Substitutions in a minibinder against an Oryza LRR domain-containing protein

The target is the disease resistance R13L4/SHOC-2-like LRR domain-containing protein from Oryza meyeriana var. granulata.

Target sequence: MPSTSPPRENLQSLKLKGELGELPQWIGKLQNLVKLRLEYTKLENPDAAIKVLGALPSLAILHLLEDSFKSGEAGIRLNFRPEDKMFPSLRMLLVSYISELESVKFETGAMPKLELLQFDVSSACRAGFFSGLELLPSLKEFMLDSYSYKDDFMKDLQNQLDKNPNRPILKRY

Starting binder: DVTKDLTLVLVSSSKRGKDAMNAAALALLSPEDDDEDGVITVPVDDGDNPNAFVKAHLIRRRSSDV

Predicted complex (target, then binder):
């Protein structure tokens, strides 16, 4: 069986900046992609985008930066579901301030190799903003910016990390 | 068999830039033997912004660097 690697499939790093609304269809075919950075892409359907990106077999580093998702009336909810071992190789997830991000949820089985989470989120976040951090089986470190957050948010975050069997370290930067 | 680190940077100045971004990506990622650094700018048909564009930059690095 001849091995074919079109240039698109050999791409290892991709940065997209500027309004797209939805991911280009060819992104799902980037079998060797290791790093992806999105900025100002204003993706309209977070679940659709997450499903495409989560199927990438080699993706190890994902940066979701400013306005990666479009702000709508209902806000933005990121849910990382275990369908098909979503994000099988992901080791680092960076989420920078995403306007109107209301929640981030990790379900059992998602991101099995994720070691580092880094978040810059609104100081208005309350308890329940994160859920499922205790379910991340490889998580070693959670990095949060040094802004002053509500007491209930910080207590809930630390409680989830304490329940994680890996005992991931919460770092402020 | 030399492995090269290949990075593509796509920037759009218009919400209507998706098709141009796809075209720029396909042009730069073609399997043609192109020795030039891949920088192209594709105009975007945005009736309210005649200067709209997509800029694409393909960076080819050898995997043995630092």
């Amino acid at each position: 069986m001849p091995s074919t690697s079109p240039p698109r499939e050999n791409l290892q790093s991709l940065k997209l900046k500027g309004e797209l609304g939805e991911l280009p269809q060819w992104i799902g075919k980037l079998q060797n992609l290791v790093k992806l950075r999105l900025e100002y892409t204003k993706l309209e359907n977070p679940d659709a985008a997450i499903k495409v990106l989560g199927a990438l077999p080699s993706l190890a580093i994902l940066h979701l930066l400013e306005d990666s998702f479009k702000s709508g009336e209902a806000g933005i909810r990121l849910n990382f579901r275990p369908e098909d071992k979503m994000f099988p190789s992901l080791r680092m997830l960076l989420v920078s301030y995403i306007s109107e991000l209301e929640s981030v949820k990790f379900e059992t089985g998602a991101m099995p190799k994720l070691e580092l989470l880094q978040f810059d989120v609104s100081s208005a976040c309350r308890a329940g903003f994160f859920s499922g951090l205790e379910l991340l089986p490889s998580l070693k470190e959670f990095m949060l910016d040094s802004y002053s957050y509500k007491d209930d948010f910080m207590k809930d975050l630390q409680n989830q990390l304490d329940k994680n069997p890996n005992r991931p370290i919460l770092k402020r930067y | 068999d030399v492995t090269k680190d290949l990075t593509l940077v796509l920037v759009s100045s218009s919400k209507r830039g998706k098709d141009a971004m796809n075209a720029a990506a396909l042009a730069l990622l073609s399997p043609e033997d192109d020795d030039e650094d891949g920088v192209i700018t594709v105009p975007v048909d945005d009736g309210d912004n005649p200067n709209a564009f997509v800029k694409a930059h393909l960076i080819r690095r050898r995997s043995s660097d630092v």

Every structure and effect on binding described here was predicted by a model, and none was measured.

The first trial made Lys4→Tyr in the binder's first strand, where the lysine only grazed target Gln12. The modelled interface improved greatly, and this became the current lead. Tyr4 packed against target Pro7 and Leu11 and made backbone hydrogen bonds with target Asn10, Gln12 and Ser13. The strand pairing also slid along, so that binder Leu6 now paired with target Ser13 and Lys15, and binder Leu8 with target Lys15 and Lys17. The ring probably anchored this register on a nonpolar patch, outweighing the loss of a salt bridge between binder Lys18 and target Glu22.

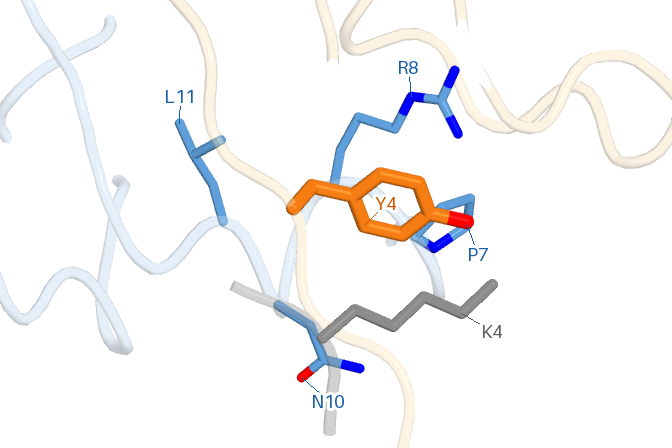
Lys4→Tyr near target Pro7, Asn10 and Leu11, with the old binder laid onto the new pose (old side chain gray, new one orange, target blue). Dashes in these pictures mark polar contacts in a single prediction; some don't hold up in repeat predictions, and the text doesn't count them.

Trial 2 combined Leu6→Phe with Ser12→Pro. The leucine packed against target Leu11 and Leu14, while the serine, in a loop, brushed target Glu19. The variant ranked far lower, and the model could not place it confidently. A ring may have crowded the leucine's site, or proline may have distorted the loop.

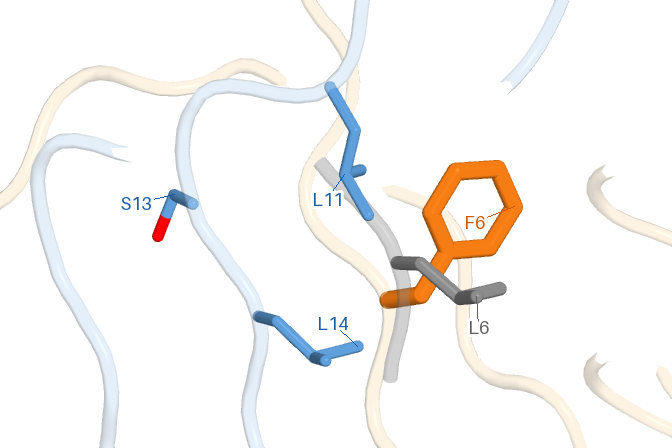
Leu6→Phe beside target Leu11, Ser13 and Leu14.

Trial 3 made Tyr4→Lys, Lys55→Ile and His57→Arg. The tyrosine lay against target Pro7 and Leu11, and the other two, in the third strand, had no consistent target contact. The set was predicted to be very damaging, leaving no reliable pose. Given the first trial, losing the tyrosine was the likeliest cause, though the other substitutions may have contributed.

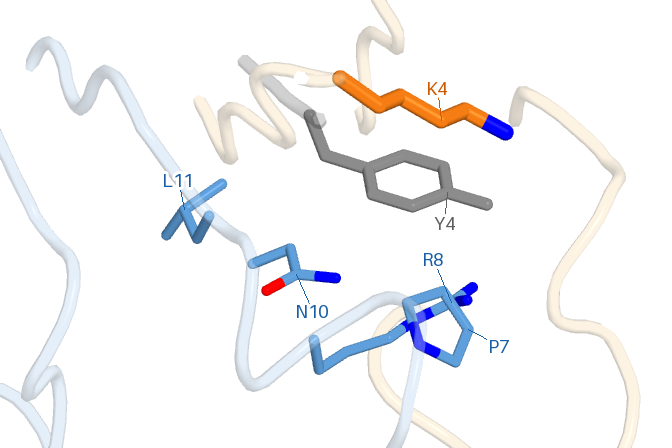
Tyr4→Lys near target Pro7, Asn10 and Leu11, with the variant laid onto the earlier pose.

Met21→Ile, Asn22→Asp and Pro31→Leu came together in trial 4. From the binder's first helix, Met21 packed against target Leu20 and Asn22 hydrogen-bonded to target Trp26, while Pro31 in the following loop skimmed target Pro6. The modelled interface deteriorated. Both helix positions kept their partners, and the backbone of Leu31 hydrogen-bonded to target Arg8. However, binder Lys18 lost its packing with target Leu20, as did binder Leu26 and Leu29 with target Trp26, suggesting that the helix sat less snugly.

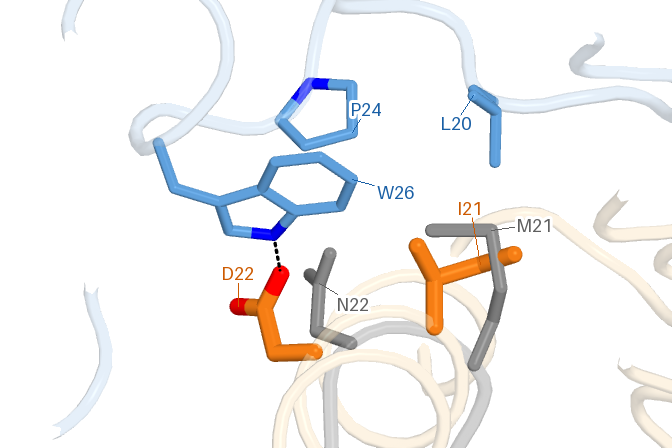
Met21→Ile and Asn22→Asp with target Leu20, Pro24 and Trp26.

Trial 5 paired Ser30→Asn with Val66→Leu. The serine, at the end of that helix, hydrogen-bonded through its backbone to target Arg8, and the C-terminal valine made no lasting contact. The pair was predicted to improve binding and was carried forward. Asn30 also hydrogen-bonded to target Arg8, and Leu66 just reached target Gln12. An amide is a reasonable partner for arginine, but neither substitution was tested alone.

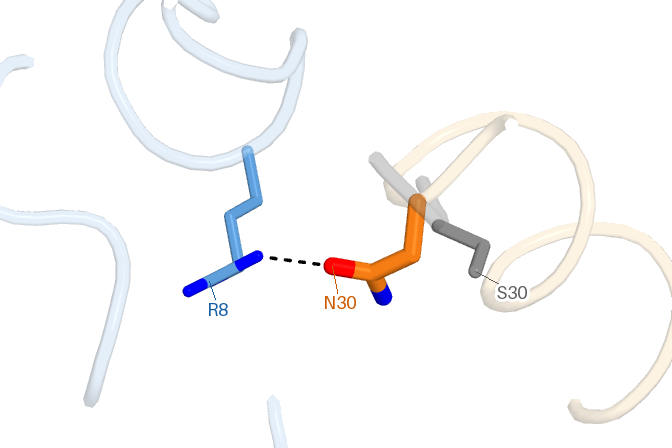
Ser30→Asn next to target Arg8.

In trial 6 the substitutions were Lys18→Arg, Pro31→Ser and Pro43→Ser. The lysine packed against target Leu20 and hydrogen-bonded to its backbone, Pro31 rested on target Pro7, and Pro43 in the second strand had no stable target contact. This design ranked higher and became the current lead. Arg18 kept only the packing, Ser31 lightly touched target Pro6 and Pro7, and Ser43 stayed clear. These contacts do not explain the gain, although replacing the prolines may have relaxed the binder's backbone.

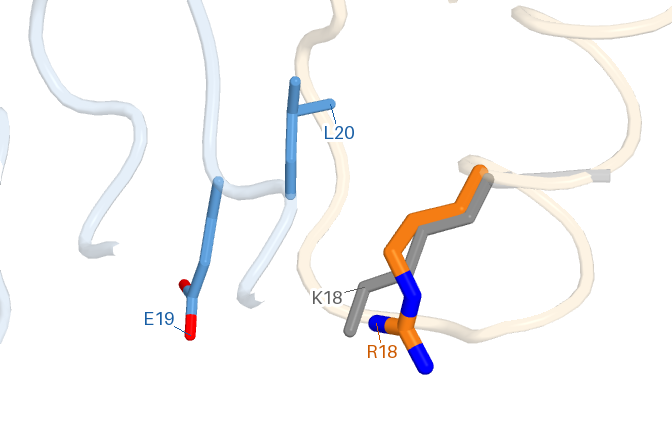
Lys18→Arg with target Glu19 and Leu20.

Trial 7 was Leu10→Pro, at a first-strand position whose backbone hydrogen-bonded to target Lys17. It was predicted to impair binding severely, and no convincing complex emerged. Proline lacks an amide hydrogen and restricts the backbone, so it probably broke the pairing at this end of the strand.

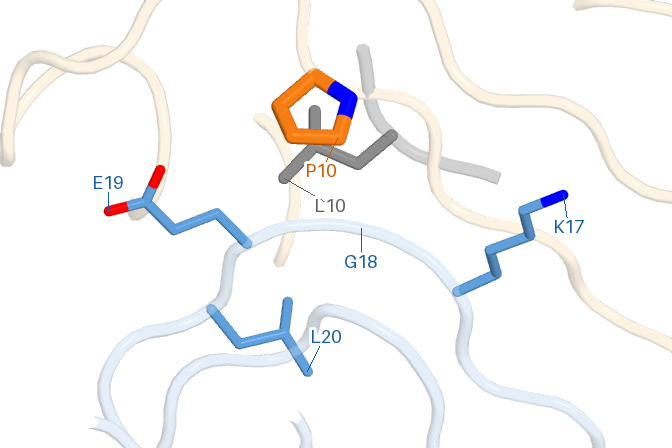
Leu10→Pro beside target Lys17 through Leu20.

Leu8→Tyr followed in trial 8. This leucine paired with the backbone of target Lys15 and Lys17 and packed against target Leu16 and Trp26. The design ranked far below the current lead and had no dependable pose. The space between those nonpolar side chains was presumably too tight for a ring and a poor home for a hydroxyl.

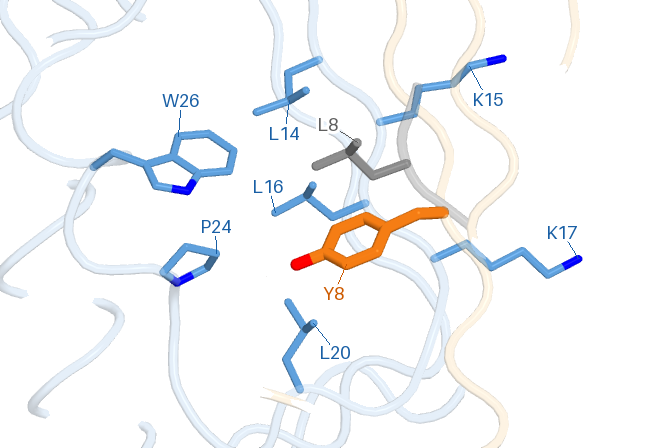
Leu8→Tyr among target Leu14, Leu16, Leu20 and Trp26.

Trial 9 tested Leu58→Phe in the third strand, where the leucine packed against target Pro7. The modelled interface deteriorated sharply. Phe58 found no stable contact with the target, and the hydrogen bond between binder Thr3 and target Gln12 disappeared. The larger, stiffer side chain may not have fitted near the patch that binder Tyr4 also used.

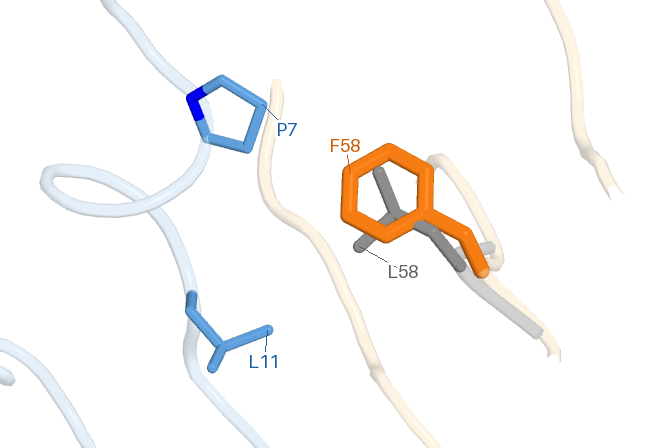
Leu58→Phe near target Pro7 and Leu11.

Trial 10 made Val9→Arg at a strand position in marginal contact with target Lys17. The substitution was predicted to be tolerated, and the current lead stayed as it was. Arginine touched the same lysine just as lightly, suggesting that this side chain was exposed enough to avoid a charge penalty.

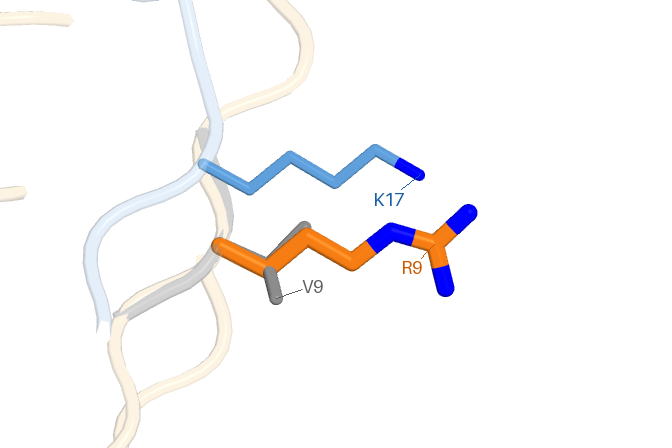
Val9→Arg next to target Lys17.

Trial 11 was Leu29→Met. This helix residue packed against target Arg8, Leu11 and Trp26 and shared a backbone hydrogen bond with that arginine. The ranking hardly moved, so leucine was retained. Methionine kept the contacts with target Arg8 and Trp26 but not Leu11, and binder Thr3 lost its bond to target Gln12. A flexible nonpolar chain of similar size apparently filled the site well enough.

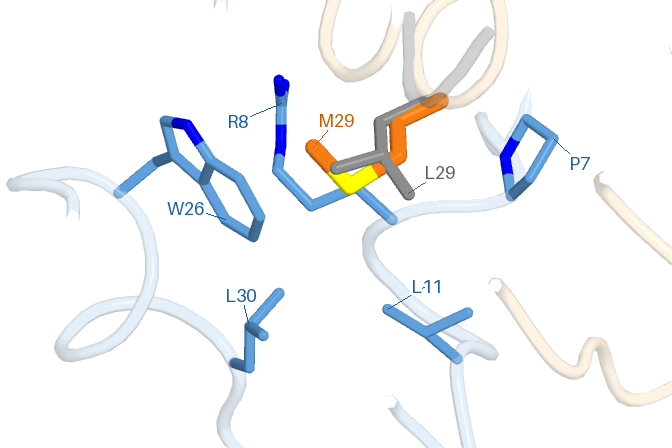
Leu29→Met with target Arg8, Leu11 and Trp26.

In trial 12, Arg18→Lys restored the original residue where arginine packed against target Leu20. Predicted binding was essentially unchanged, and arginine stayed. Lysine kept the packing and regained its hydrogen bond to the backbone of target Leu20. Either long basic side chain seemed to serve, so the gain in trial 6 more likely came from one or both proline replacements.

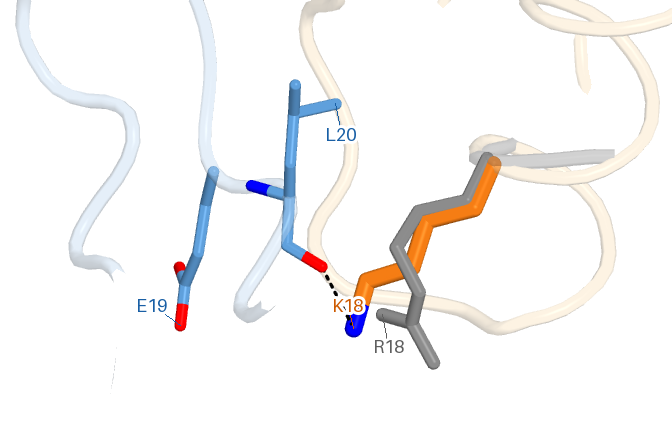
Arg18→Lys with target Glu19 and Leu20.

Trial 13 combined Leu10→Asn and Asp34→Asn. The leucine paired with the backbone of target Lys17, and the aspartate, in a loop, had no regular target contact. The variant ranked level with the current lead and was not adopted. Asn10 preserved the pairing and added a hydrogen bond to the backbone of target Glu19, against which binder Arg18 now packed, while Asn34 remained free. Taken with the proline result, this suggested that position 10 mattered mainly for its backbone.

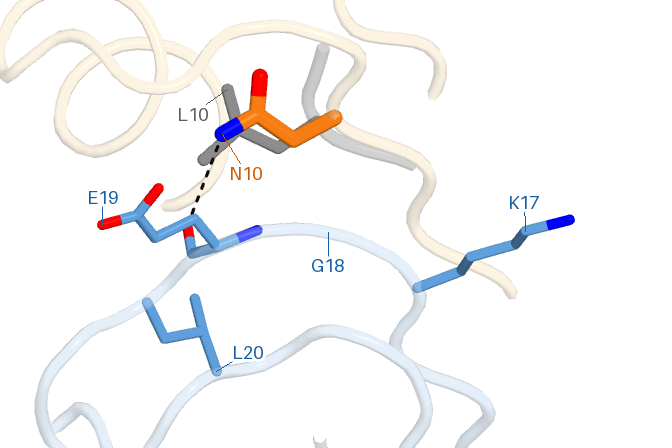
Leu10→Asn beside target Lys17 through Leu20.

Thr3→Asp and Asp34→Glu made up trial 14. The threonine hydrogen-bonded to target Gln12, whereas Asp34 was not engaged. Together they were predicted to be highly damaging. Asp3 lay against target Gln12 without the hydrogen bond, and Glu34 grazed target Thr4 and Ser5. That bond had also vanished in trial 11 at little cost, so its loss was an incomplete explanation. Aspartate's charge and poor strand propensity may have mattered, but the pair was not separated.

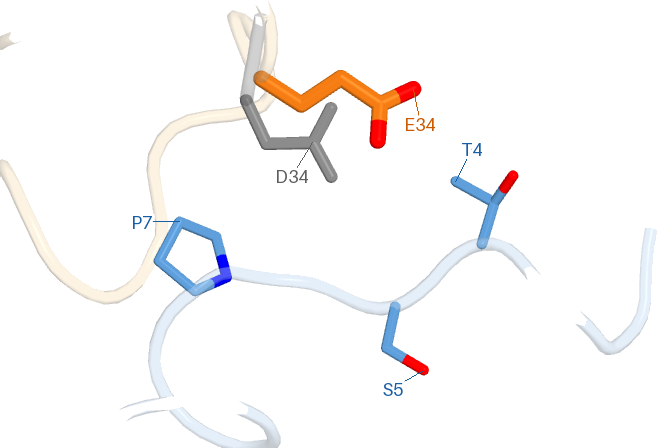
Asp34→Glu near target Thr4, Ser5 and Pro7.

Trial 15 introduced Leu6→Asn and Val9→Thr. The leucine packed against target Leu11 and Leu14, and the valine only brushed target Lys17. A steep deterioration of the modelled interface followed. The strand slipped back toward its starting register, with Asn6 touching target Leu11 and pairing with target Gln12 and Ser13, and Thr9 lying against target Lys15. Binder Tyr4 lost target Pro7 and Asn10. Since position 9 had accepted arginine, the likelier cause was a polar residue at position 6, where nonpolar packing seemed to hold the register.

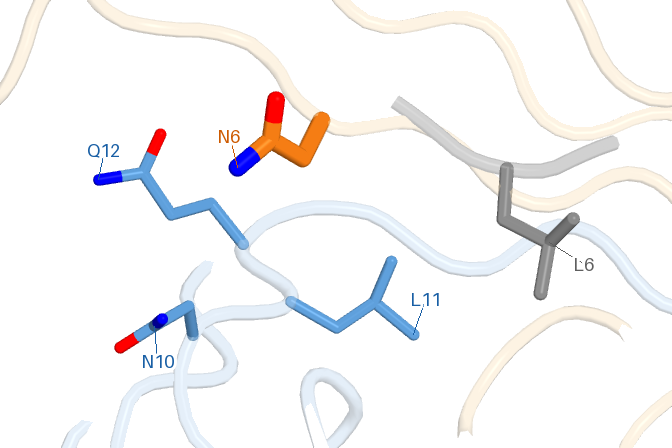
Leu6→Asn near target Asn10, Leu11 and Gln12, with the old binder laid onto the new pose.

Trial 16 made Ser31→Glu, where the serine skimmed target Pro6 and Pro7. The effect on predicted binding was negligible, and serine was kept. Glutamate made the same faint contacts, as might be expected of a loop position facing mostly solvent.

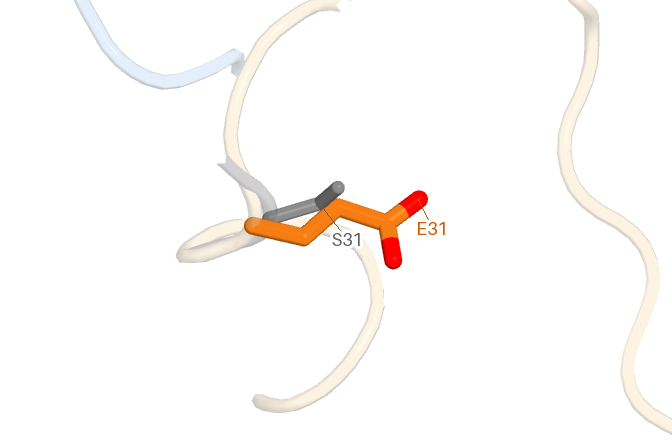
Ser31→Glu, with no target residue close enough to be drawn.

Trial 17 tried Asp34→His at the loop position that had no persistent target contact. It was predicted to be tolerated but did not displace the current lead. Histidine hydrogen-bonded to the backbone of target Ser5 and packed against target Pro7. Contacts with this possibly mobile end of the target seemed to add little.

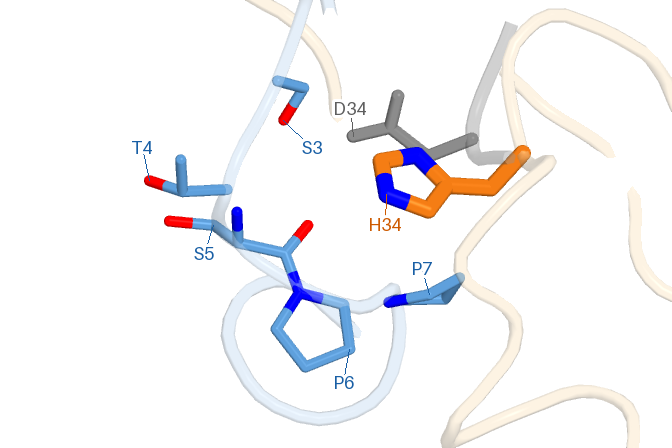
His34 from the Asp34→His substitution beside target Ser5, Pro6 and Pro7.

Trial 18 paired Asp5→Gln with Ser13→Arg. The aspartate, in the first strand, lay against target Ser13, and the binder's loop serine lightly touched target Glu19. This variant ranked lower. Gln5 kept its contact and Arg13 formed a salt bridge with target Glu19, while binder Thr3 lost its bond to target Gln12. The contacts gave no clear reason for the decline, but the new salt bridge did not prevent it.

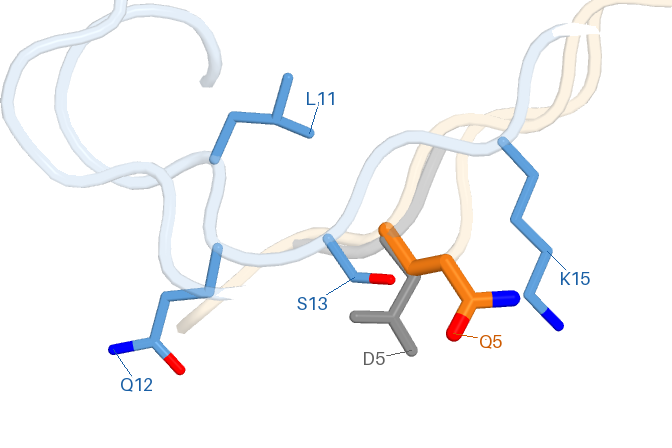
Asp5→Gln with target Gln12, Ser13 and Lys15.

Trial 19 made Asn22→Trp and Leu29→Trp in the helix. The asparagine hydrogen-bonded to target Trp26, and the leucine packed against target Arg8, Leu11 and Trp26. The pair was predicted to impair binding drastically, and the model settled on no trustworthy pose. Either bulky indole could have kept the helix from lying against the target.

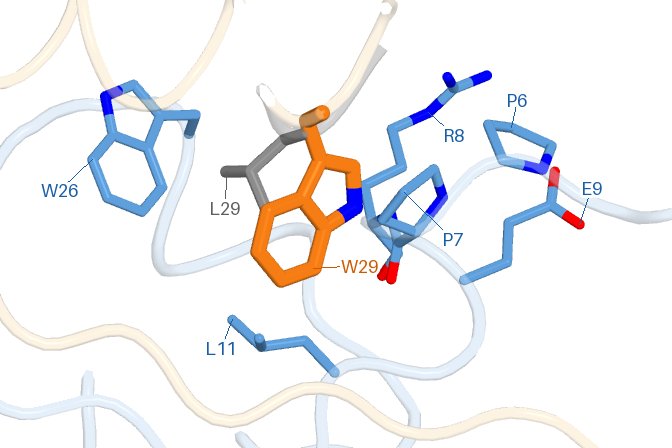
Leu29→Trp near target Arg8, Leu11 and Trp26, with the variant laid onto the earlier pose.

The best design overall came from trial 6 and carried Lys4→Tyr, Lys18→Arg, Ser30→Asn, Pro31→Ser, Pro43→Ser and Val66→Leu. It ranked far above the starting binder, with a confidently predicted interface.

Final binder: DVTYDLTLVLVSSSKRGRDAMNAAALALLNSEDDDEDGVITVSVDDGDNPNAFVKAHLIRRRSSDL

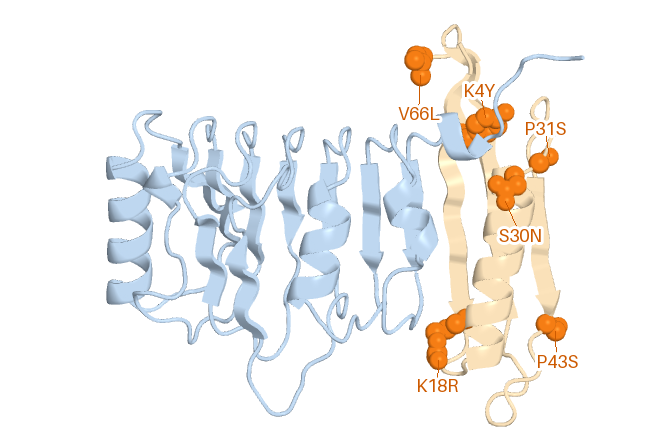
The final complex, with the target pale blue, the binder pale orange and side chains that differ from the start as orange spheres.

The predictions favor a binder strand paired with the target backbone from Asn10 to Lys17. On that strand they favor tyrosine at position 4 against target Pro7 and Leu11, leucine at 6 against target Leu11 and Leu14, and leucine at 8 against target Leu16 and Trp26. Position 10 appears mainly to need a backbone able to pair, and leucine at 58 suits target Pro7. Along the binder's helix, the preferred arrangement has lysine or arginine at 18 and methionine at 21 by target Leu20, Asn22, Ala25 and Leu26 by target Trp26, leucine or methionine at 29, and Asn30 by target Arg8. Binder positions 9, 31 and 34 allow some variation, though extra peripheral contacts brought no predicted gain.

The predictions argue against proline in the pairing strand and aromatic rings at binder positions 8 and 58. Less certainly, because these came in combinations, they also disfavor a polar or aromatic residue at 6, aspartate at 3 and tryptophans on the helix face that meets the target.